Nanobody mutations at a helical surface of a DUF6922 protein

A tryptophan on a helix, together with nearby aromatic and aliphatic side chains, marks the nanobody site on the target, a DUF6922 domain-containing protein from Chloroflexota. All structures here, and all judgments of whether a mutation helps, harms or preserves binding, come from computation rather than measurement.

Target sequence: MAARNRSSHTSIPLAPNGLPASSDWLFPEYDFEKMTPKKHYSTIIERILERGRWDEINWLFDHYGEKQVKQWVRQHGFQGLSRRSFALWKLVLGIKRYRRPWWAKIDNAWPY

Starting nanobody: EVQLVESGGGLVQPGGSLRLSCAASGRTDDLLLVGWFRQAPGKGRELVASIMVGHSITYYPDSVEGRFTISRDNAKRMVYLQMNSLRAEDTAVYYCAAISLESLSPDFQYWGQGTQVTVSS

The two are predicted to dock like this:
């Protein structure tokens, strides 16, 4: 039985490194036990926004806060996320302006 | 499958207030974003508020900022739109809509039937 994950009081179990214990599948190229939320924040934000489960996404926003996640998406989301994920997270976070490489401005590659 | 049912529409004087409610039922555990759209006659649908489920991250366009407030009650599976300082141009059918995380899509997949708001001069 899920641990009442229908409740807003649900917290995800954490590994000793401070990441959600269930999230090692997101980081196959890393030694998961040696990762930390502070040192690897950019990769962690990227992977959880792109492929995370709901409880991992909730942890991400609880841990880094709206401001840091929004700033990451503004600065790195164009290149770091798939086109659909980037469009989704811009909508969710209310992002109107974001960093694009110069070549993307020429092609108008992002319709949002 | 998610079902959304709006209520609380009606006739109100300019400067007045209304509170719209959106009741969500079905498989609501996967909802990421709930939004309110409005559609005036002859116009397209316009997003007027959104809220991320599980967090208090909200968005408002300039046309309603400061006048409209979206809020959520997770226990009741309800989303509310408080509309203050209503104007004639706010007259529209208001729709509750939602995005599920499973879709990974910025397109709203679930829509209510709409509730009419009329601001009479």
């Amino acid at each position: 039985m899920a641990a009442r994950n229908r409740s807003s009081h649900t917290s995800i179990p954490l590994a000793p490194n401070g990441l959600p214990a269930s999230s090692d599948w997101l980081f196959p190229e890393y030694d998961f036990e040696k990762m930390t939320p502070k040192k690897h924040y950019s990769t962690i934000i990227e992977r959880i926004l792109e492929r995370g489960r709901w409880d991992e996404i909730n942890w991400l926003f609880d841990h880094y806060g709206e401001k840091q996640v929004k700033q990451w998406v503004r600065q790195h989301g164009f290149q770091g996320l798939s086109r659909r994920s980037f469009a989704l997270w811009k909508l969710v976070l209310g992002i109107k302006r974001y960093r694009r490489p110069w070549w993307a401005k020429i092609d108008n590659a992002w319709p949002y | 499958e998610v079902q959304l049912v709006e209520s609380g529409g009606g006739l109100v004087q300019p400067g007045g207030s209304l509170r719209l409610s959106c009741a969500a039922s079905g498989r609501t555990d996967d909802l990421l974003l709930v939004g309110w759209f409005r559609q005036a006659p002859g116009k397209g649908r316009e997003l007027v508020a959104s809220i991320m489920v599980g967090h208090s991250i909200t968005y408002y366009p300039d046309s309603v900022e400061g006048r409209f407030t979206i809020s959520r009650d997770n226990a009741k599976r309800m989303v509310y739109l408080q509309m203050n300082s209503l104007r004639a141009e706010d007259t529209a059918v208001y729709y509750c809509a939602a995005i599920s995380l499973e879709s990974l899509s910025p397109d709203f997949q679930y829509w209510g039937q709409g509730t009419q708001v009329t601001v009479s001069s």

Numbering is sequential along each chain, not by an antibody scheme. In the starting model, binder L32 and L33 in CDR1 and M52 in CDR2 cover a hydrophobic patch formed by target W54, F61, L88, W89, L91 and V92. CDR2 extends toward target N58, E66 and K96, while CDR3 reaches target W54, I57 and the helix running from R84 to L91. Each design is made from, and compared with, the best sequence so far, called the parent sequence.

(1) I57Y+I99L+P106W is predicted to bind far worse. In the parent sequence, binder I57 in CDR2 rests against target F61, E66 and L93, while I99 and P106 in CDR3 share target L88, with the proline also meeting target A87. The mutant cannot be placed reliably on the target. Added bulk or loss of the proline's rigidity may be responsible, but the effects cannot be separated.

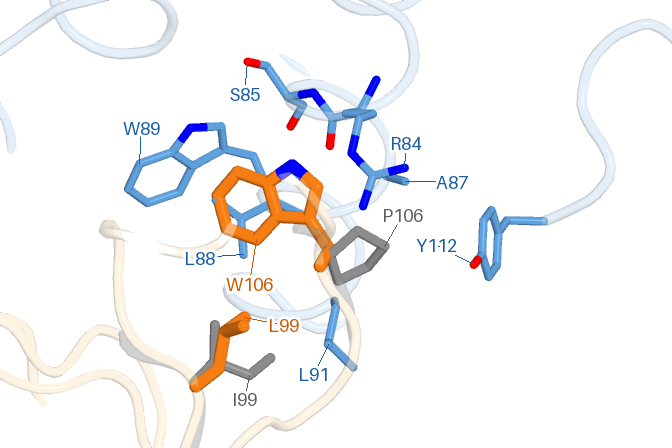
Binder P106W and I99L near target A87, L88 and L91, overlaid on the earlier pose, with old side chains gray, new ones orange and target residues blue. In every panel, a dashed line is a polar contact in that particular model; the text counts only contacts that most of the models share.

(2) L31Y+S105T is predicted to be tolerated, with binding about unchanged. Binder L31 in CDR1 only grazes target W54, and tyrosine finds no lasting contact there. In CDR3, threonine trades the serine's hydrogen bond to target R84 for packing against it, and binder I99 loses target L88. That hydrogen bond therefore seems dispensable. The parent sequence stays.

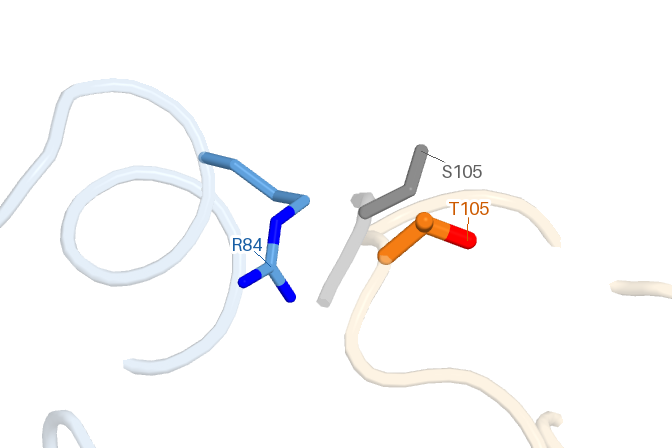
Binder S105T beside target R84.

(3) With L31M+L32Y+L104F, the modelled interaction gets much weaker. Binder L31 and the CDR3 residue L104 make only marginal contact beforehand, whereas L32 sits among target W54, L88, W89 and V92. A larger, hydroxyl-bearing ring may fit that hydrophobic space poorly, although the design yields no dependable binding geometry to confirm this.

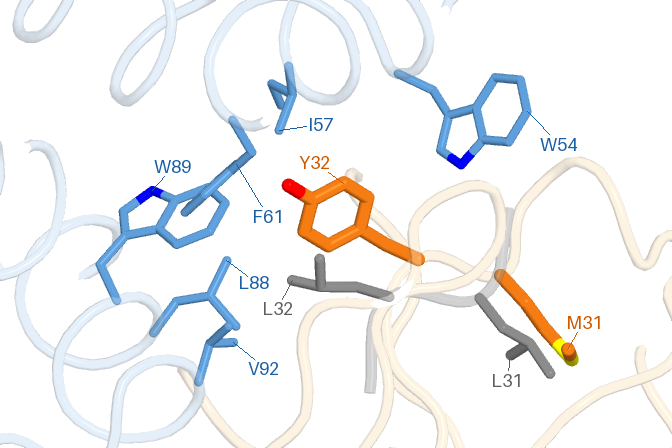
Binder L32Y and L31M with target W54, L88, W89 and V92.

(4) H55E+L101N+S105Q is predicted to be severely damaging. Binder H55 in CDR2 originally hydrogen-bonds to target N58 and leans on F61, binder L101 in CDR3 covers target W54 and I57, and binder S105 bonds to target R84. The new contacts are uncertain. Plausible costs include a negative charge near target D62 and a polar amide on a hydrophobic surface.

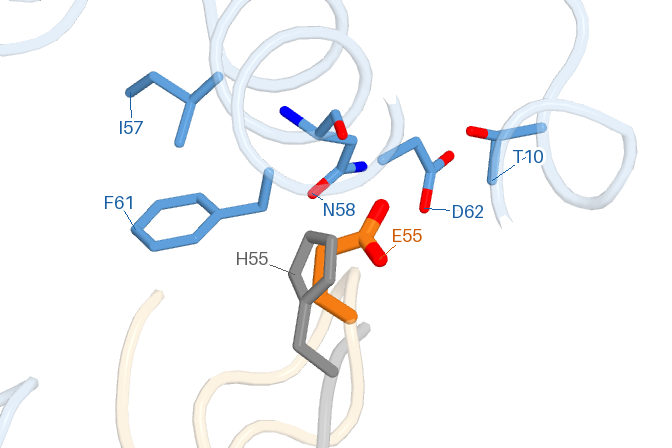
Binder H55E near target N58, F61 and D62.

(5) V53L leaves predicted binding essentially the same. Valine and leucine at this CDR2 position both merely brush target W54, so the extra carbon apparently adds little useful packing. Nearby, binder H55 gains a hydrogen bond to target D62 without evident benefit, and the mutation is not kept.

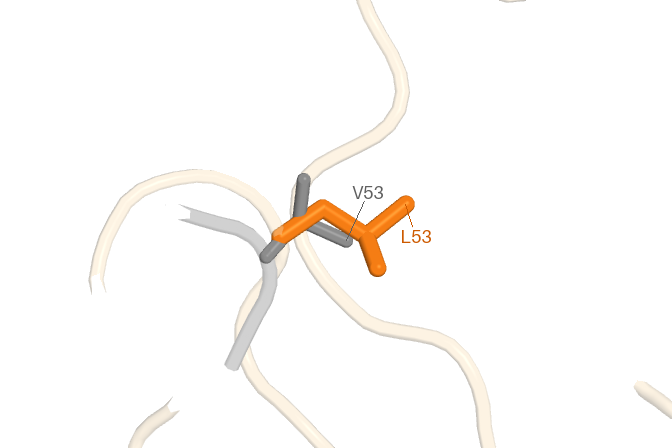
Binder V53L, with no target residue close enough to be drawn.

(6) L101Q+F108Y, both in CDR3, is predicted to weaken binding. The glutamine keeps the leucine's contact with target W54 but loses target I57, and the tyrosine only skims target L91, where phenylalanine packs. Binder S103 gains a backbone hydrogen bond to target R84, which apparently does not repay the lost hydrophobic contact. Either mutation could carry the cost.

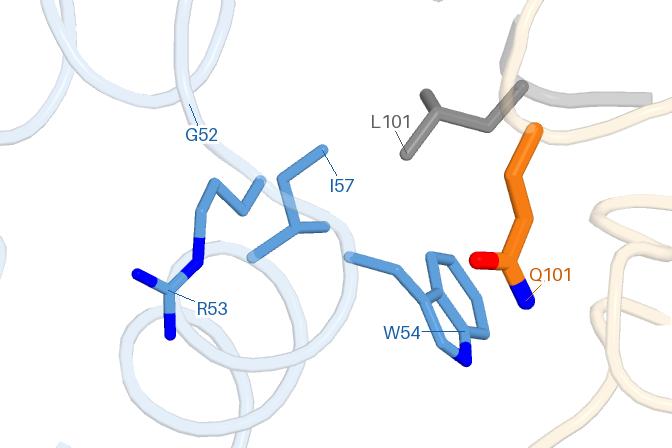
Binder L101Q beside target W54 and I57.

(7) For L33W+L101Y, predicted binding is far worse. In the parent sequence, binder L33 lies against target L91 and V92, and binder L101 against target W54 and I57. No trustworthy arrangement of the complex emerges after the mutations, which suggests that at least one of these sites lacks room for a large aromatic ring.

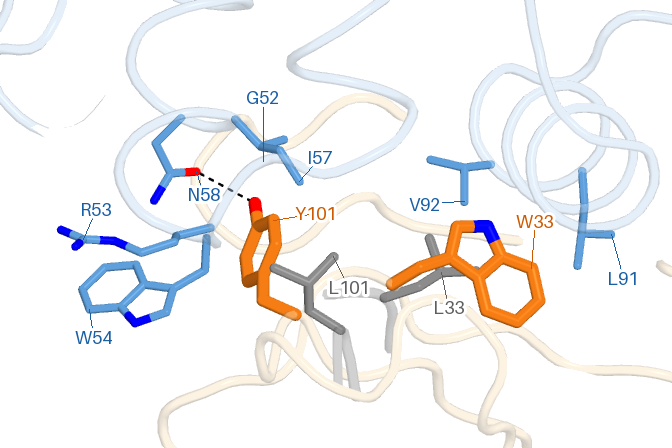
Binder L101Y and L33W with target W54, I57, L91 and V92.

(8) D30G+H55Q+S105N is predicted to strengthen binding. Like the histidine, binder Q55 meets target F61 and hydrogen-bonds to N58, but it also bonds to the N58 backbone and to target D62. Binder position 30 in CDR1 has no stable contact before or after, and N105 gives up the serine's bond to target R84. Glutamine's flexible amide, both donor and acceptor, is the likeliest source of the gain, though it is not tested alone. This design becomes the parent sequence.

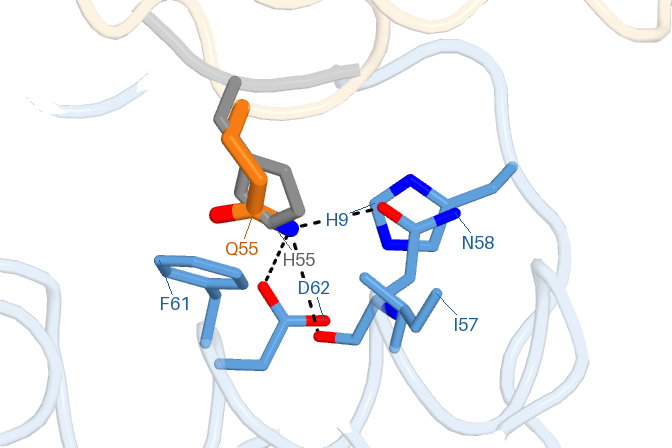
Binder H55Q among target H9, N58, F61 and D62.

(9) D29M+L32V+L101M makes the modelled interaction much weaker. In the new parent sequence, binder D29 in CDR1 scarcely reaches target W54, binder L32 contacts target L88 and V92, and binder L101 covers target W54 and I57. The mutant's placement is unresolved. Both leucine replacements remain hydrophobic, so shape may matter here, although an effect of removing the aspartate cannot be excluded.

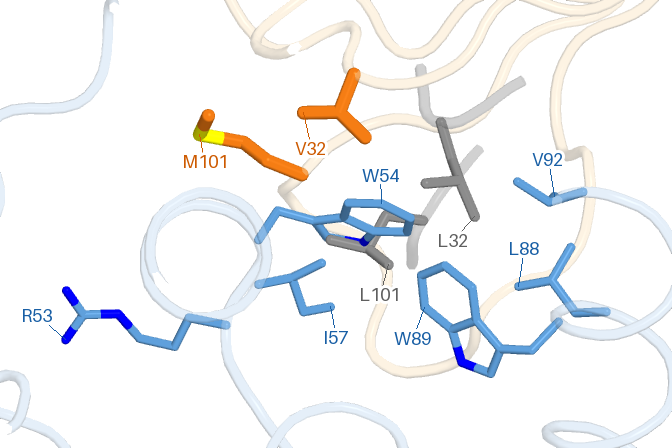
Binder L32V and L101M near target W54, I57, L88 and V92.

(10) L31E+Q55R+F108Y is predicted to bind worse. Binder R55 forms a salt bridge with target D62, hydrogen-bonds to target H9 and N58 and stays on F61, but lacks the glutamine's bond to the N58 backbone. Binder E31 and L101 gain packing on target W54 and L88, respectively. However, binder L32 loses target L88 and V92, binder M52 loses target W89, and binder Y108 hardly reaches target L91. The new contacts seem unable to offset a loosened hydrophobic center.

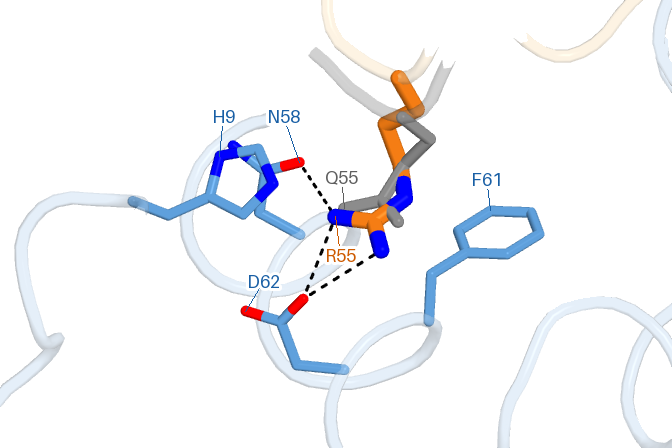
Binder Q55R with target H9, N58, F61 and D62.

(11) G54L+I99F+L101T is predicted to weaken binding greatly. Binder G54 in CDR2 starts in glancing contact with target H9, W54 and N58, while binder I99 sits on target L88 and binder L101 on target W54 and I57. With no reliable model of the new interface, crowding at binder positions 54 or 99 and lost packing at 101 all remain possible causes.

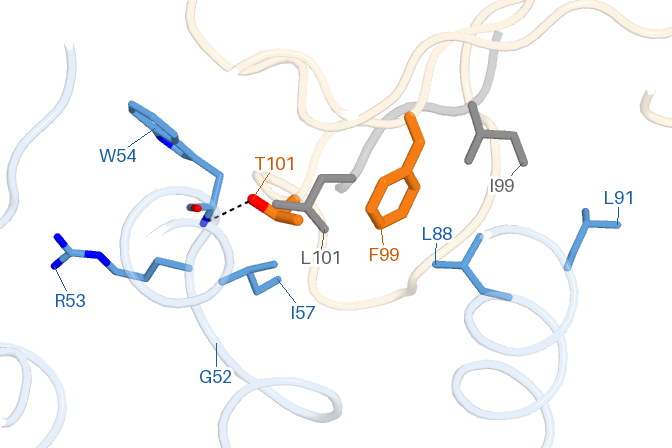
Binder L101T and I99F near target W54, I57, L88 and L91.

(12) With Y59I+N105S, the modelled interaction gets stronger. In CDR2, binder Y59 lies against target G94 and K96, whereas isoleucine meets G94 and L93, a contact that binder I57 now gives up. An aliphatic side chain plausibly suits that target leucine. Binder position 105 returns to its starting serine and still only brushes target R84 and L88. The contacts point toward Y59I without isolating it, and both mutations carry forward.

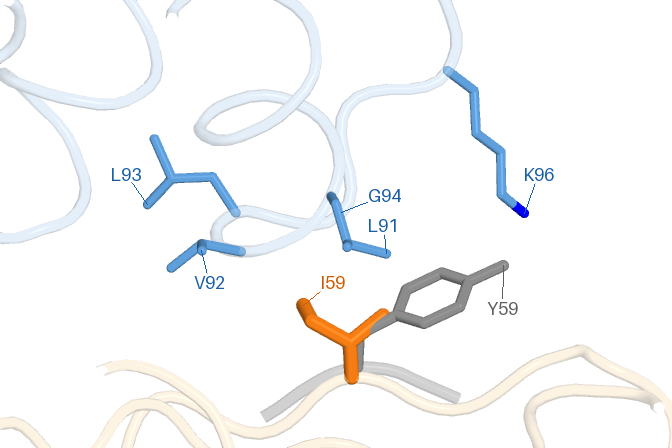
Binder Y59I beside target L93, G94 and K96.

(13) G30K+I57H is predicted to be highly damaging. In the parent sequence, binder G30 lies at the fringe of target W54, and binder I57 rests on target F61 and E66. The mutant has no well-defined bound position. Histidine may be a poor substitute for aliphatic packing, or CDR1 may benefit from the glycine's flexibility.

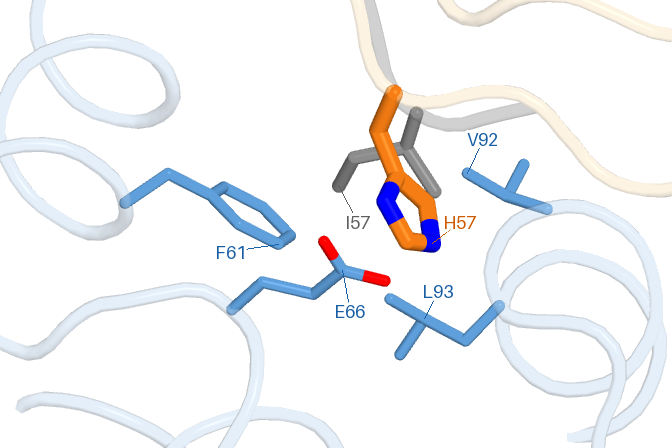
Binder I57H overlaid on the earlier pose, near target F61, E66 and L93.

(14) L32V alone is predicted to bind worse. Binder L32 contacts target L88 and W89 in the current parent sequence, while valine meets only target W54. Binder L101 also loses target I57. This isolated mutation suggests that the shorter, beta-branched side chain cannot reach as far into the patch, and that the disturbance spreads to CDR3.

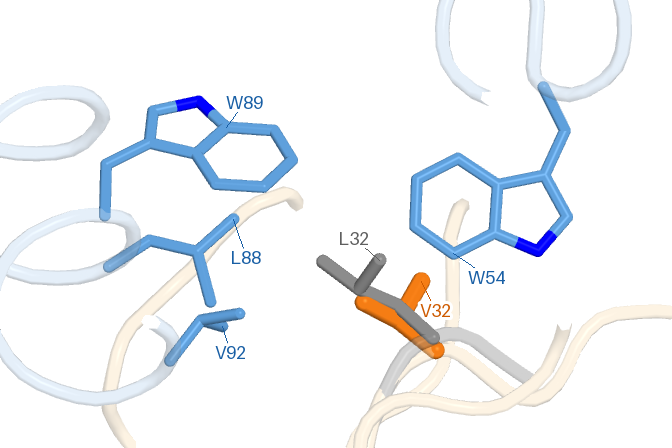
Binder L32V among target W54, L88, W89 and V92.

(15) G54A+S105M+F108G sharply weakens the modelled interaction. Beforehand, binder G54 lightly touches target W54 and N58, binder S105 grazes target R84 and L88, and binder F108 covers target L91. Glycine removes that covering ring, and the other mutations add bulk close to the target. No credible complex is obtained to show which matters most.

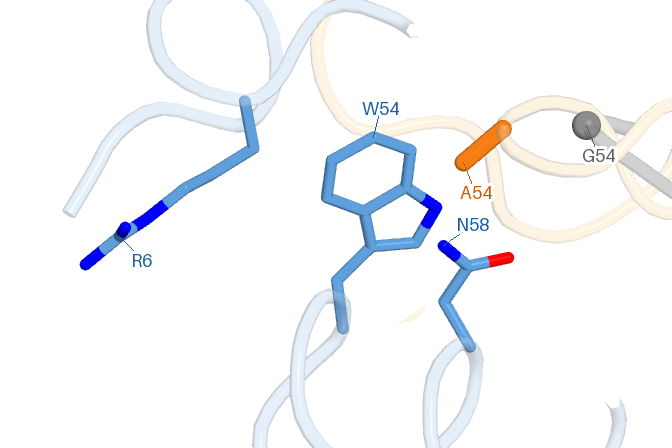
Binder G54A near target R6, W54 and N58.

(16) I57Y+L104M is predicted to bind much worse. Binder Y57 hydrogen-bonds to target E66, K70 and the L93 backbone and lies against E66 and L93, but loses the isoleucine's contact with target F61. Binder M104 settles on target L88, which the leucine only skims. The contacts do not readily explain so large a decline, although leaving F61 may contribute.

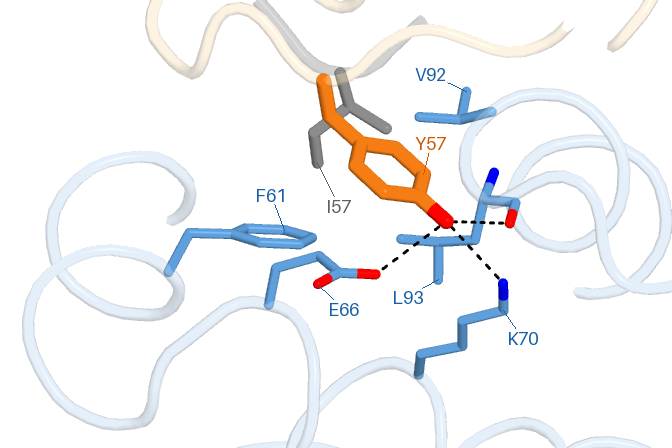
Binder I57Y with target F61, E66, K70 and L93.

(17) L104R is predicted to be advantageous. Leucine at this CDR3 position makes only faint contact with target L49, E50, R84 and L88. Arginine hydrogen-bonds to the backbone of target E50 and G52 and lies along target R51. Its long side chain and guanidinium donors probably suit the backbone carbonyls exposed at this helix end. The mutation is kept.

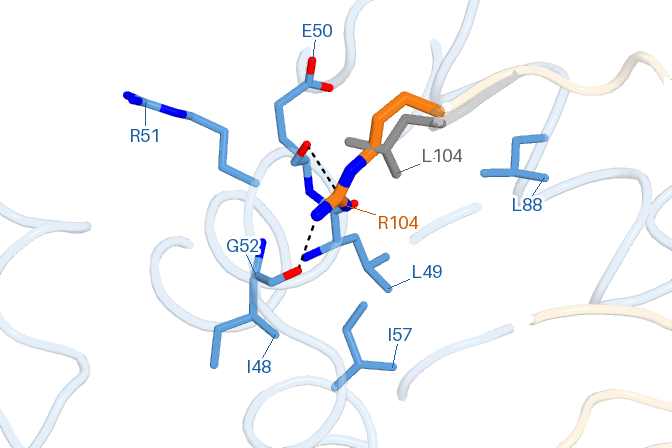
Binder L104R beside target E50, R51 and G52.

Design 17 is the best overall and is predicted to bind far better than the starting nanobody. It carries D30G+H55Q+Y59I+L104R, with position 105 back at serine.

Final nanobody: EVQLVESGGGLVQPGGSLRLSCAASGRTDGLLLVGWFRQAPGKGRELVASIMVGQSITIYPDSVEGRFTISRDNAKRMVYLQMNSLRAEDTAVYYCAAISLESRSPDFQYWGQGTQVTVSS

Its interface is modelled with confidence and retains the original hydrophobic center. The binder backbone also forms hydrogen bonds from L31 to target W54, from G54 to target S7 and H9, and from S103 to target R84. The binder's own D62, in the framework, forms a salt bridge with target K96.

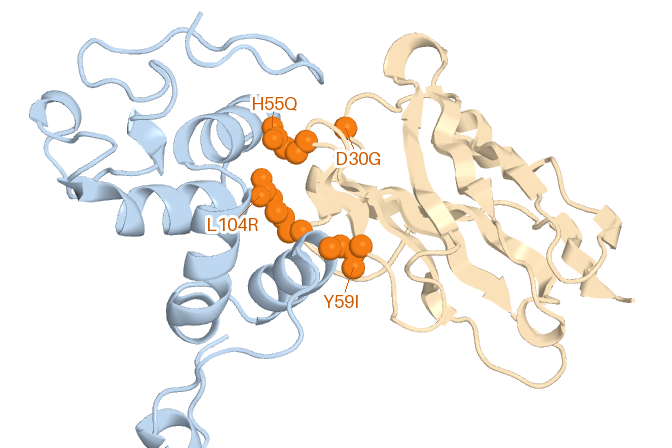
The final complex, with the target pale blue, the binder pale orange and side chains that differ from the start as orange spheres.

Against this target, the predictions favor a closely fitted hydrophobic center. Binder L32, L33, M52, I99, L101 and F108 cover target W54, I57, F61 and the helical face from L88 to V92. The evidence is most direct for leucine at binder position 32. Leucine at 101, phenylalanine at 108, isoleucine at 57 and glycine at 54 also appear worth keeping, since every design replacing them is predicted to bind worse, though always alongside other mutations.

Around that center, the predictions favor a neutral amide at binder position 55 for target N58 and D62, an aliphatic side chain at 59 for target L93 and, most clearly, arginine at 104 for the target backbone at E50 and G52. Binder positions 53 and 105 accept conservative changes. The predictions disfavor designs that enlarge, shorten or add polarity to the central side chains, and those that gain hydrogen bonds or salt bridges at the expense of existing hydrophobic packing.